The target is a YbjN domain-containing protein from Actinomycetota, or possibly one domain of it. Its binding site lies mostly on β-strands, where charged and aromatic side chains mix.

Target sequence: MIEEAHALIDAHLFGPINDEPAIQHVEYEAELRRWYVRFGCDGRDAATIYFDLHQRTLRHELYFLPAPEDQARKAELAIWVLQRNHDLYGTRFSMGPEGDIYLTGRLALEHLTVGELDRIIGVLYEVVERWFGAAVKIAYGPRT

The binder is an antibody Fv, which starts as: VH: QITLKESGPTLVKPTQTLTLTCTFSGFSLADSEYIVSWIRQPPGKALEWLASIVDDDRKIYNPSLKSRLTVTKDTSKNQVVLTMTNMDPVDTATYYCARMYMSHLDYWGQGTLVTVSS VL: DIQMTQSPSSLSTSVGDRVTITCRASQDIFIFLAWYQQKPGKAPKLLIYDADILRSGVASRFSGSGSGTDFTFTISSLQPEDVATYFCQQSKKAPFTFGQGTKLEIK

Predicted starting complex, target first:
């Protein structure tokens, strides 16, 4: 199962995904069984997805936004991302222990397909494109 | 907030085995995804990565030291343990544990100096 | 193993000056490079990761750039509290190697 998953992920990320116009680079680190998919987007210079292959799951994560220093802004941002999670499918905003905002999720290897990889990459791209600017404004923008 | 703390002996005799423990606060090894790394720094010298342990119990060792290193975890105590055999005076260093996030070390312990001498 | 070579080994300059430190990898590491600051007797502190991403809480005068094999760390206007040793580290491939360090001092 894990060997079949590895082959499916590797072939798809280095093949069709790597050929997508928005994808800047695909990389694999064998010691950690981890792929990196860097994409360009209008909301920021770039973002990187990592896929971490475990015994029964494929984990994904994207670093979204550093925490603001202001506690009121941290609270507003936290509420805002929780509200966005209500409408997300297959990924979610999460807060790391340092307070930074991430997009994370897990997929059981039993359900892993090239279609699921495409969906995960697609939703992460769309969330960054659509919502990164608004999140920056909440965290660091001028108050109006 | 995450904190890490190294504990263990500060003086070890040549040929002895060093055992260091990294204890976490603000972060649960039982309930979280993580990579914990051990790094050392001889006085006045560069940092050297020693080993890492992943939440799924995979272990990665510096090839130059692999025969001497063992890294383990005890999730019930929220601890990671490094064992290094056959210590020598050249192994005198400050030993750190750190959390590796993605590809970088974002939280470090304060370090513990281990001196190896007769 | 991937060798990381920093330049210069030491640097002495004035408050307010721009500081530039370079790091070269012996193999292509894409963007998997971090910069750390270490003050005497203290653990390293992560400043920059993935070559150019500033860690939360780090002053905006710090920046990084580069990809592939050549990377640059910049302090736009040196402050007295920036006196430290700076290290790069690659995390593309184990063993995760560090540069030898650059000692930064005020004239």
């Amino acid at each position: 199962m894990i060997e079949e998953a590895h082959a499916l992920i590797d072939a798809h990320l280095f093949g069709p995904i790597n050929d997508e116009p928005a994808i800047q680079h695909v990389e694999y680190e064998a010691e950690l069984r981890r792929w990196y998919v860097r994409f360009g987007c209008d909301g920021r210079d770039a973002a990187t997805i990592y896929f971490d292959l475990h015994q029964r799951t494929l984990r994904h994560e994207l670093y979204f936004l550093p925490a603001p220093e202001d506690q009121a802004r941290k609270a507003e941002l936290a509420i805002w991302v929780l509200q966005r999670n209500h409408d997300l499918y297959g990924t979610r905003f999460s807060m790391g222990p340092e307070g930074d905002i991430y997009l994370t999720g897990r997929l059981a290897l039993e359900h892993l397909t090239v279609g699921e990889l495409d969906r995960i990459i697609g939703v992460l791209y769309e969330v960054v494109e659509r919502w990164f600017g608004a999140a920056v404004k909440i965290a660091y923008g001028p108050r109006t | 907030q995450i904190t890490l703390k190294e504990s263990g002996p500060t003086l070890v005799k040549p040929t002895q085995t060093l055992t260091l423990t990294c204890t976490f606060s603000g972060f649960s090894l039982a309930d979280s995804e993580y990579i914990v790394s051990w790094i050392r720094q001889p006085p006045g010298k560069a940092l050297e990565w020693l080993a890492s342990i992943v939440d799924d119990d995979r272990k990665i060792y510096n090839p130059s030291l692999k025969s001497r290193l063992t890294v383990t975890k005890d999730t019930s105590k929220n601890q990671v343990v490094l064992t290094m055999t056959n210590m020598d005076p050249v192994d005198t260093a400050t030993y750190y544990c750190a959390r590796m996030y993605m590809s970088h070390l974002d939280y470090w312990g304060q370090g513990t100096l281990v001196t190896v001498s007769s | 193993d991937i060798q990381m070579t920093q330049s210069p080994s030491s640097l002495s300059t004035s408050v307010g000056d721009r500081v530039t430190i370079t790091c070269r990898a012996s193999q292509d590491i894409f963007i998997f490079l971090a910069w750390y600051q270490q003050k005497p007797g203290k653990a390293p502190k992560l400043l920059i990761y993935d070559a150019d991403i500033l860690r939360s809480g780090v002053a905006s005068r710090f920046s990084g750039s580069g990809s592939g094999t050549d990377f640059t760390f910049t302090i736009s206007s040196l402050q007295p509290e920036d006196v430290a040793t700076y290290f790069c580290q690659q995390s593309k491939k184990a063993p995760f190697t560090f540069g030898q360090g650059t000692k930064l001092e005020i004239k």

Binder residues are marked HC (heavy chain) or LC (light chain), and unmarked residues are the target's. Numbering is sequential along each chain. All structures and binding outcomes here are computed, not measured. Each candidate is built on and compared with the template, the best design so far.

Problem: HC M100, in CDR-H3, makes no steady target contact. Would the HC M100R variant bind better or worse than the template?

Solution: Better, by prediction, and it becomes the template. The arginine forms a salt bridge with E29, which probably outweighs the nearby positive charge of R34.

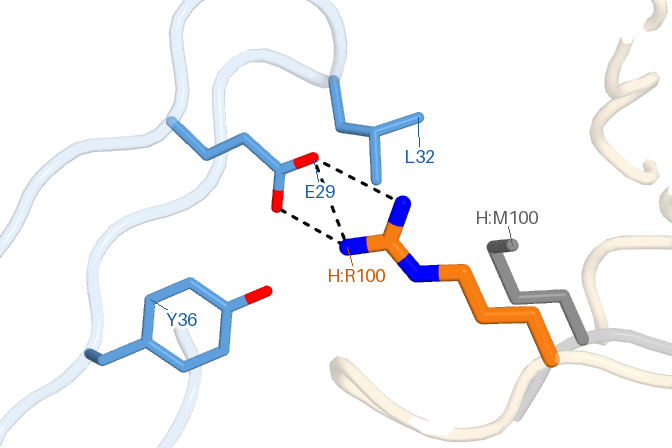
HC M100R, with the old side chain gray, the new one orange, and target residues E29, L32 and Y36 blue. The close-ups each come from a single predicted structure, whose polar contacts are dashed; a bond that most other predictions lack is treated as absent in the text.

Problem: HC Y107, in CDR-H3, rests against E98. Is the HC Y107H variant a poorer binder?

Solution: No, it is predicted to be equivalent, and the template stays. Histidine has no lasting contact, suggesting that touching E98 adds little.

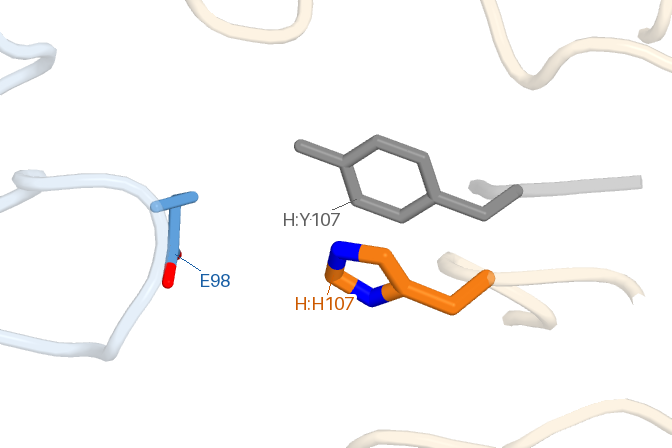
HC Y107H with E98.

Problem: LC F30, in CDR-L1, lies against H25. Does LC F30W make the binder stickier?

Solution: Yes, stickier in the model, and the mutation is kept. Tryptophan touches H25, E27 and R38, so its larger ring likely helps by covering more surface. HC F27 also meets P97.

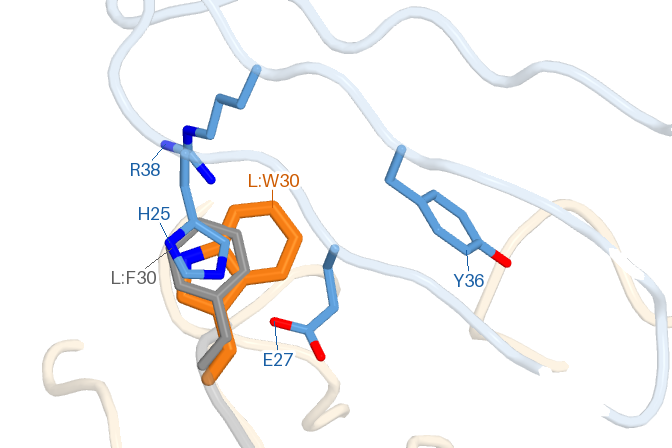
LC F30W with H25, E27, Y36 and R38.

Problem: LC I53, in CDR-L2, has no steady contact, while LC K92, in CDR-L3, touches E27 and forms a salt bridge with it. How does a candidate with LC I53Y and LC K92Y bind?

Solution: It is predicted to bind more weakly and is dropped. LC Y53 hydrogen-bonds to the A46 backbone, and LC Y92 touches and hydrogen-bonds to E27. Losing the charge pair may be the cost, but neither mutation is tested alone.

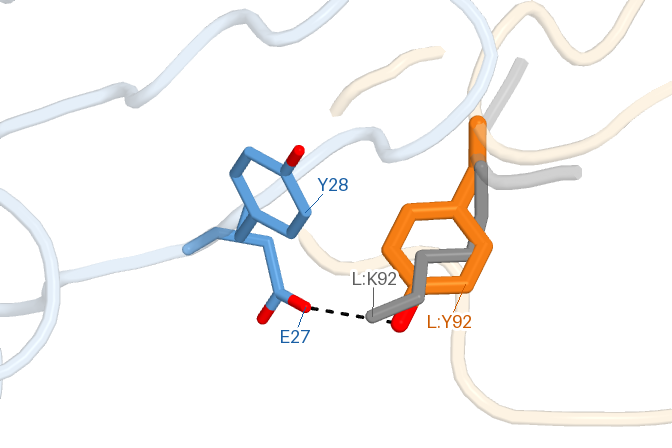
LC K92Y with E27 and Y28.

Problem: HC Y101, in CDR-H3, hydrogen-bonds to E61 and sits against E61, Y63 and Y102. Will HC Y101H let the binder engage more strongly?

Solution: Yes, more strongly as computed, and it carries forward. Histidine retains the E61 bond and Y102 contact. LC S56 trades contact with P66 for a hydrogen bond to D100, HC F27 leaves P97, and HC R100 loses its E29 bridge. A smaller polar ring may fit better, though these mixed changes do not clearly explain the gain.

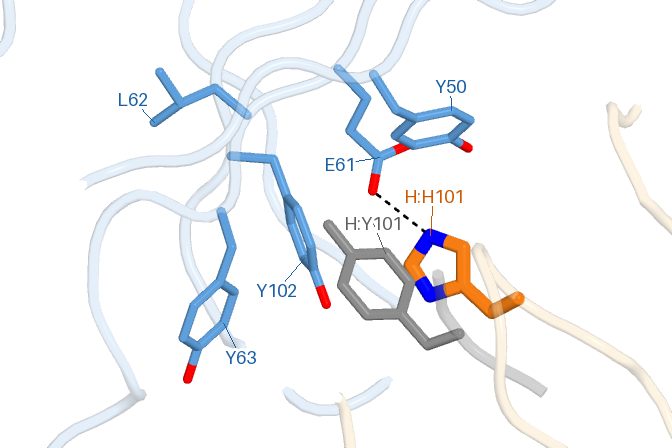
HC Y101H with Y50, E61, L62, Y63 and Y102.

Problem: LC F96, in CDR-L3, only grazes E29. Would the LC F96Y variant bind better or worse?

Solution: Better, the model predicts, so it becomes the template. The added hydroxyl hydrogen-bonds to E29, and HC R100 regains its bridge there. The carboxylate apparently prefers a donor to a bare ring.

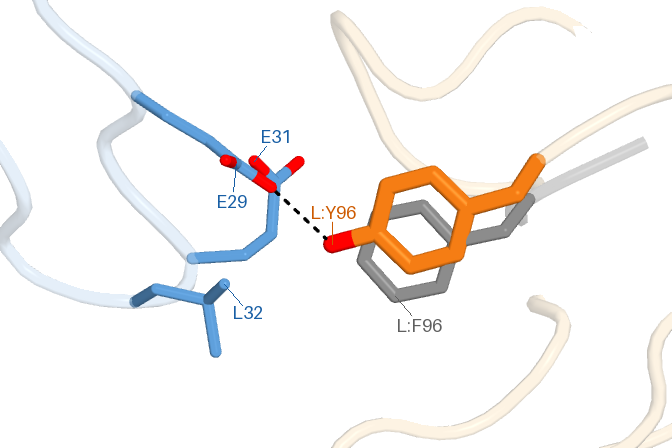
LC F96Y with E29, E31 and L32.

Problem: HC R58, in CDR-H2, hydrogen-bonds to the L32 backbone and lies against the like-charged R33. LC F32, in CDR-L1, touches E27 and Y36, and framework residue LC Y49 brushes Y63. Is a candidate with HC R58L, LC F32M and LC Y49L a poorer binder?

Solution: No, it is predicted to be better, and all three carry forward. HC L58 touches L32 and R33, LC M32 keeps only Y36, and LC L49 has no steady partner. HC D55 loses its salt bridge to R59, and HC D56 its hydrogen bond to H54. Less repulsion near R33 might help, but the contacts do not explain the gain, and no single mutation can be credited.

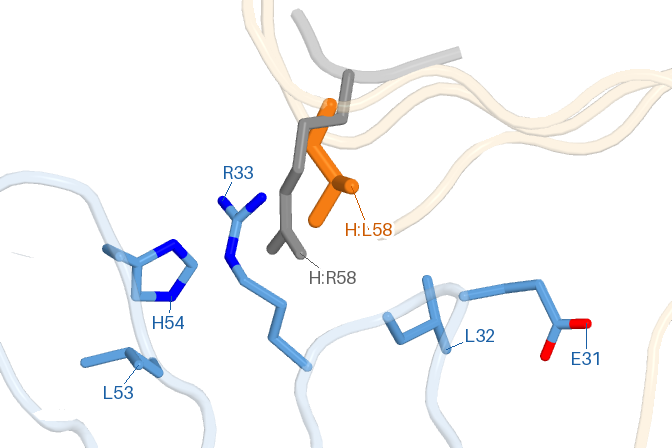
HC R58L with E31, L32, R33, L53 and H54.

Problem: HC H101 hydrogen-bonds to E61 and touches both it and Y102. Does HC H101M make the binder stickier?

Solution: No, less sticky by prediction, so histidine stays. Methionine touches Y102 and hydrogen-bonds to R34 through its backbone, while HC D106 ends up near the like-charged E98. The likely loss is the E61 bond, which tyrosine and histidine both supply.

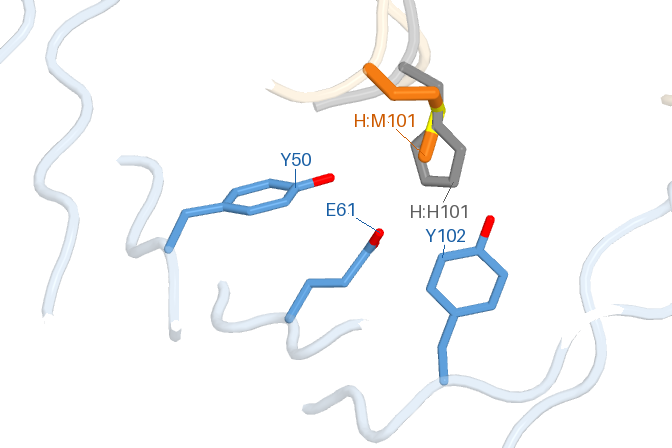
HC H101M with Y50, E61 and Y102.

Problem: HC M102, in CDR-H3, nestles among Y50, Y63 and Y102, its backbone hydrogen-bonded to R34. How does the HC M102R variant compare with the template?

Solution: Its computed binding is weaker, and it is set aside. Arginine keeps the backbone bond and touches Y50 and Y63, but loses Y102. This aromatic patch probably suits a neutral, hydrophobic side chain better than a charge.

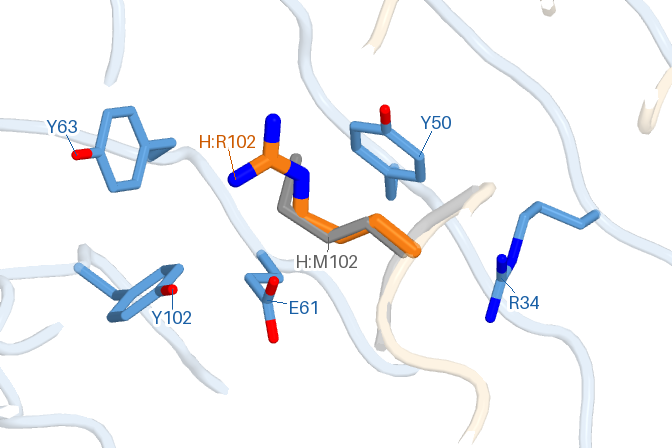
HC M102R with R34, Y50, E61, Y63 and Y102.

Problem: HC D57, in CDR-H2, leans on Q55. Will HC D57N let the binder engage more strongly?

Solution: No, about as strongly in the model, and the template stands. Asparagine keeps the contact, so the negative charge seems dispensable.

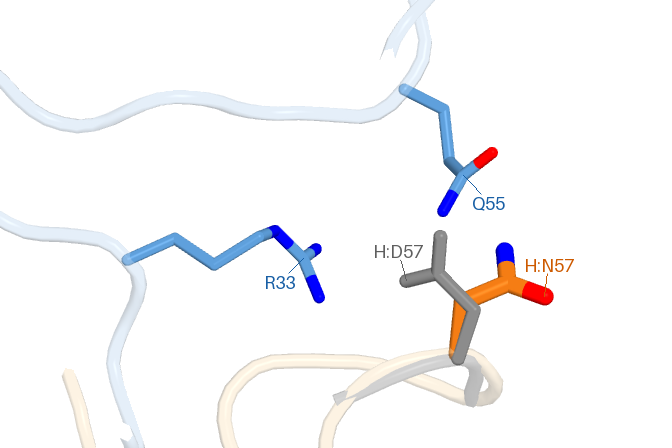
HC D57N with R33 and Q55.

Problem: HC D57S shortens the same neighbour of Q55. Would this variant bind better or worse?

Solution: Neither; predicted binding is about the same, and aspartate stays. Serine hydrogen-bonds to Q55 and HC D31 gains a salt bridge with R106. These bonds may merely replace ones made with water.

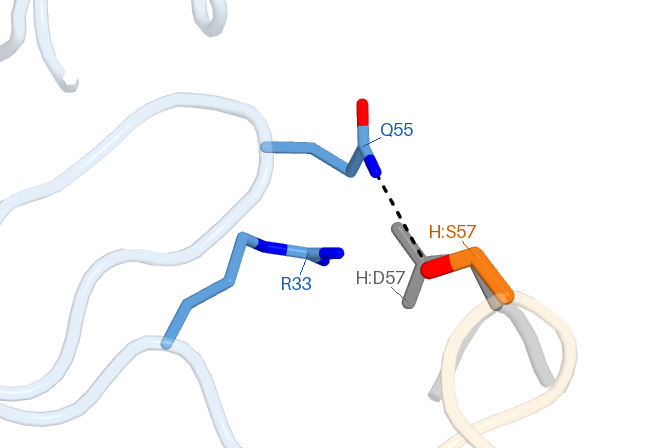
HC D57S with R33 and Q55.

Problem: HC D57T puts a branched side chain where aspartate meets Q55. Is this variant a poorer binder?

Solution: No, it is computed to be equivalent, leaving the template unchanged. Threonine also touches Q55, so the position appears tolerant of small polar residues.

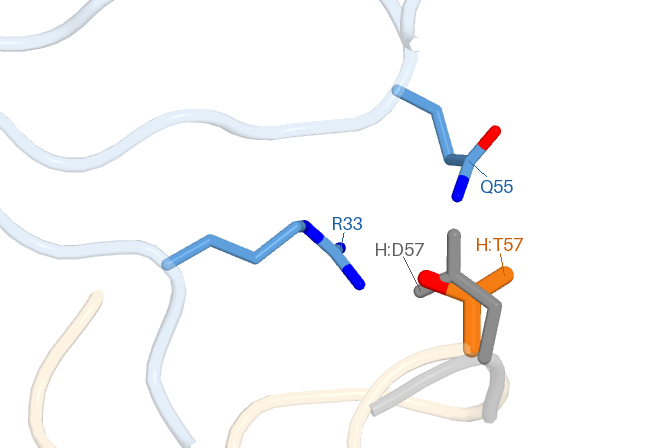
HC D57T with R33 and Q55.

Problem: HC L58 touches L32 and R33, and LC M32 touches Y36. Do HC L58R and LC M32L together make the binder stickier?

Solution: Yes, stickier by prediction, and both are kept. The restored arginine hydrogen-bonds to the L32 backbone despite lying against R33. The HC D55 bridge to R59 and HC D56 bond to H54 return, while LC L32 keeps the Y36 contact. Either this polar network or leucine's fit could be responsible, which casts doubt on removing the arginine as the source of the earlier gain.

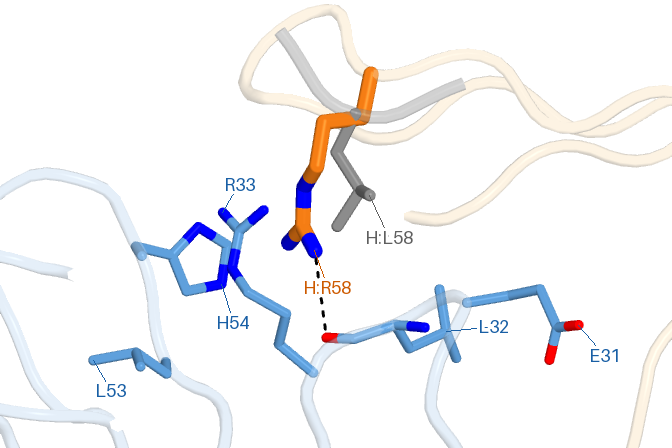
HC L58R with E31, L32, R33, L53 and H54.

Problem: HC D56, in CDR-H2, touches and hydrogen-bonds to H54, and LC L32 rests on Y36. Will HC D56S with LC L32R let the binder engage more strongly?

Solution: No, far less strongly as modelled, and neither is kept. LC R32 forms salt bridges with E27 and E29 and a hydrogen bond to Y36, but HC S56 loses H54, which HC R58 picks up. HC D55 loses R59, LC W30 loses E27, and LC K92 loses a bond to the Y28 backbone. The new charge pairs seemingly cannot offset this disruption, though the two mutations' effects cannot be separated.

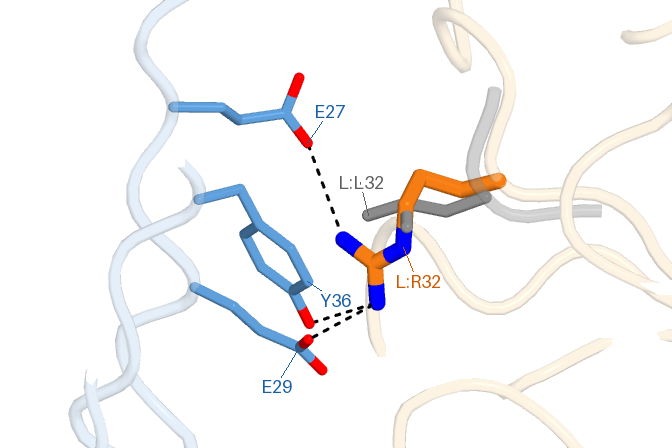
LC L32R with E27, E29 and Y36.

The best design overall carries HC M100R, HC Y101H, LC F30W, LC F32L, LC Y49L and LC F96Y. It is predicted to bind far better than the start, with a confidently modelled interface.

Final sequence: VH: QITLKESGPTLVKPTQTLTLTCTFSGFSLADSEYIVSWIRQPPGKALEWLASIVDDDRKIYNPSLKSRLTVTKDTSKNQVVLTMTNMDPVDTATYYCARRHMSHLDYWGQGTLVTVSS VL: DIQMTQSPSSLSTSVGDRVTITCRASQDIWILLAWYQQKPGKAPKLLILDADILRSGVASRFSGSGSGTDFTFTISSLQPEDVATYFCQQSKKAPYTFGQGTKLEIK

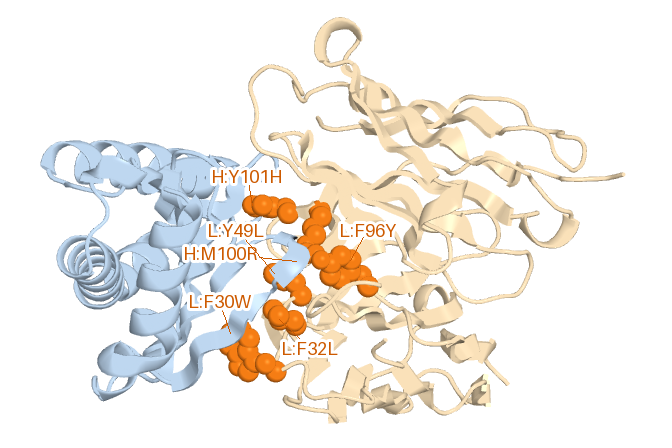
The final complex, with the target pale blue, the binder pale orange, and side chains that differ from the start as orange spheres.

For this target, the predictions favor partners for its glutamates: arginine at HC 100 and tyrosine at LC 96 for E29, a compact hydrogen-bonding ring at HC 101 for E61, and probably lysine at LC 92 for E27. They also favor hydrophobic cover for its aromatic residues: methionine at HC 102 among Y50, Y63 and Y102, a broad ring at LC 30 by H25, and, less certainly, leucine at LC 32 on Y36. The best model retains HC E33 and HC D55 against R59, HC D56 against H54 and HC R58 at the L32 backbone, while the swaps tried at HC 57 and HC 107 matter little.

The predictions disfavor a positive charge at HC 102, a side chain at HC 101 that cannot bond to E61, and combinations that gain new polar contacts at the expense of established ones.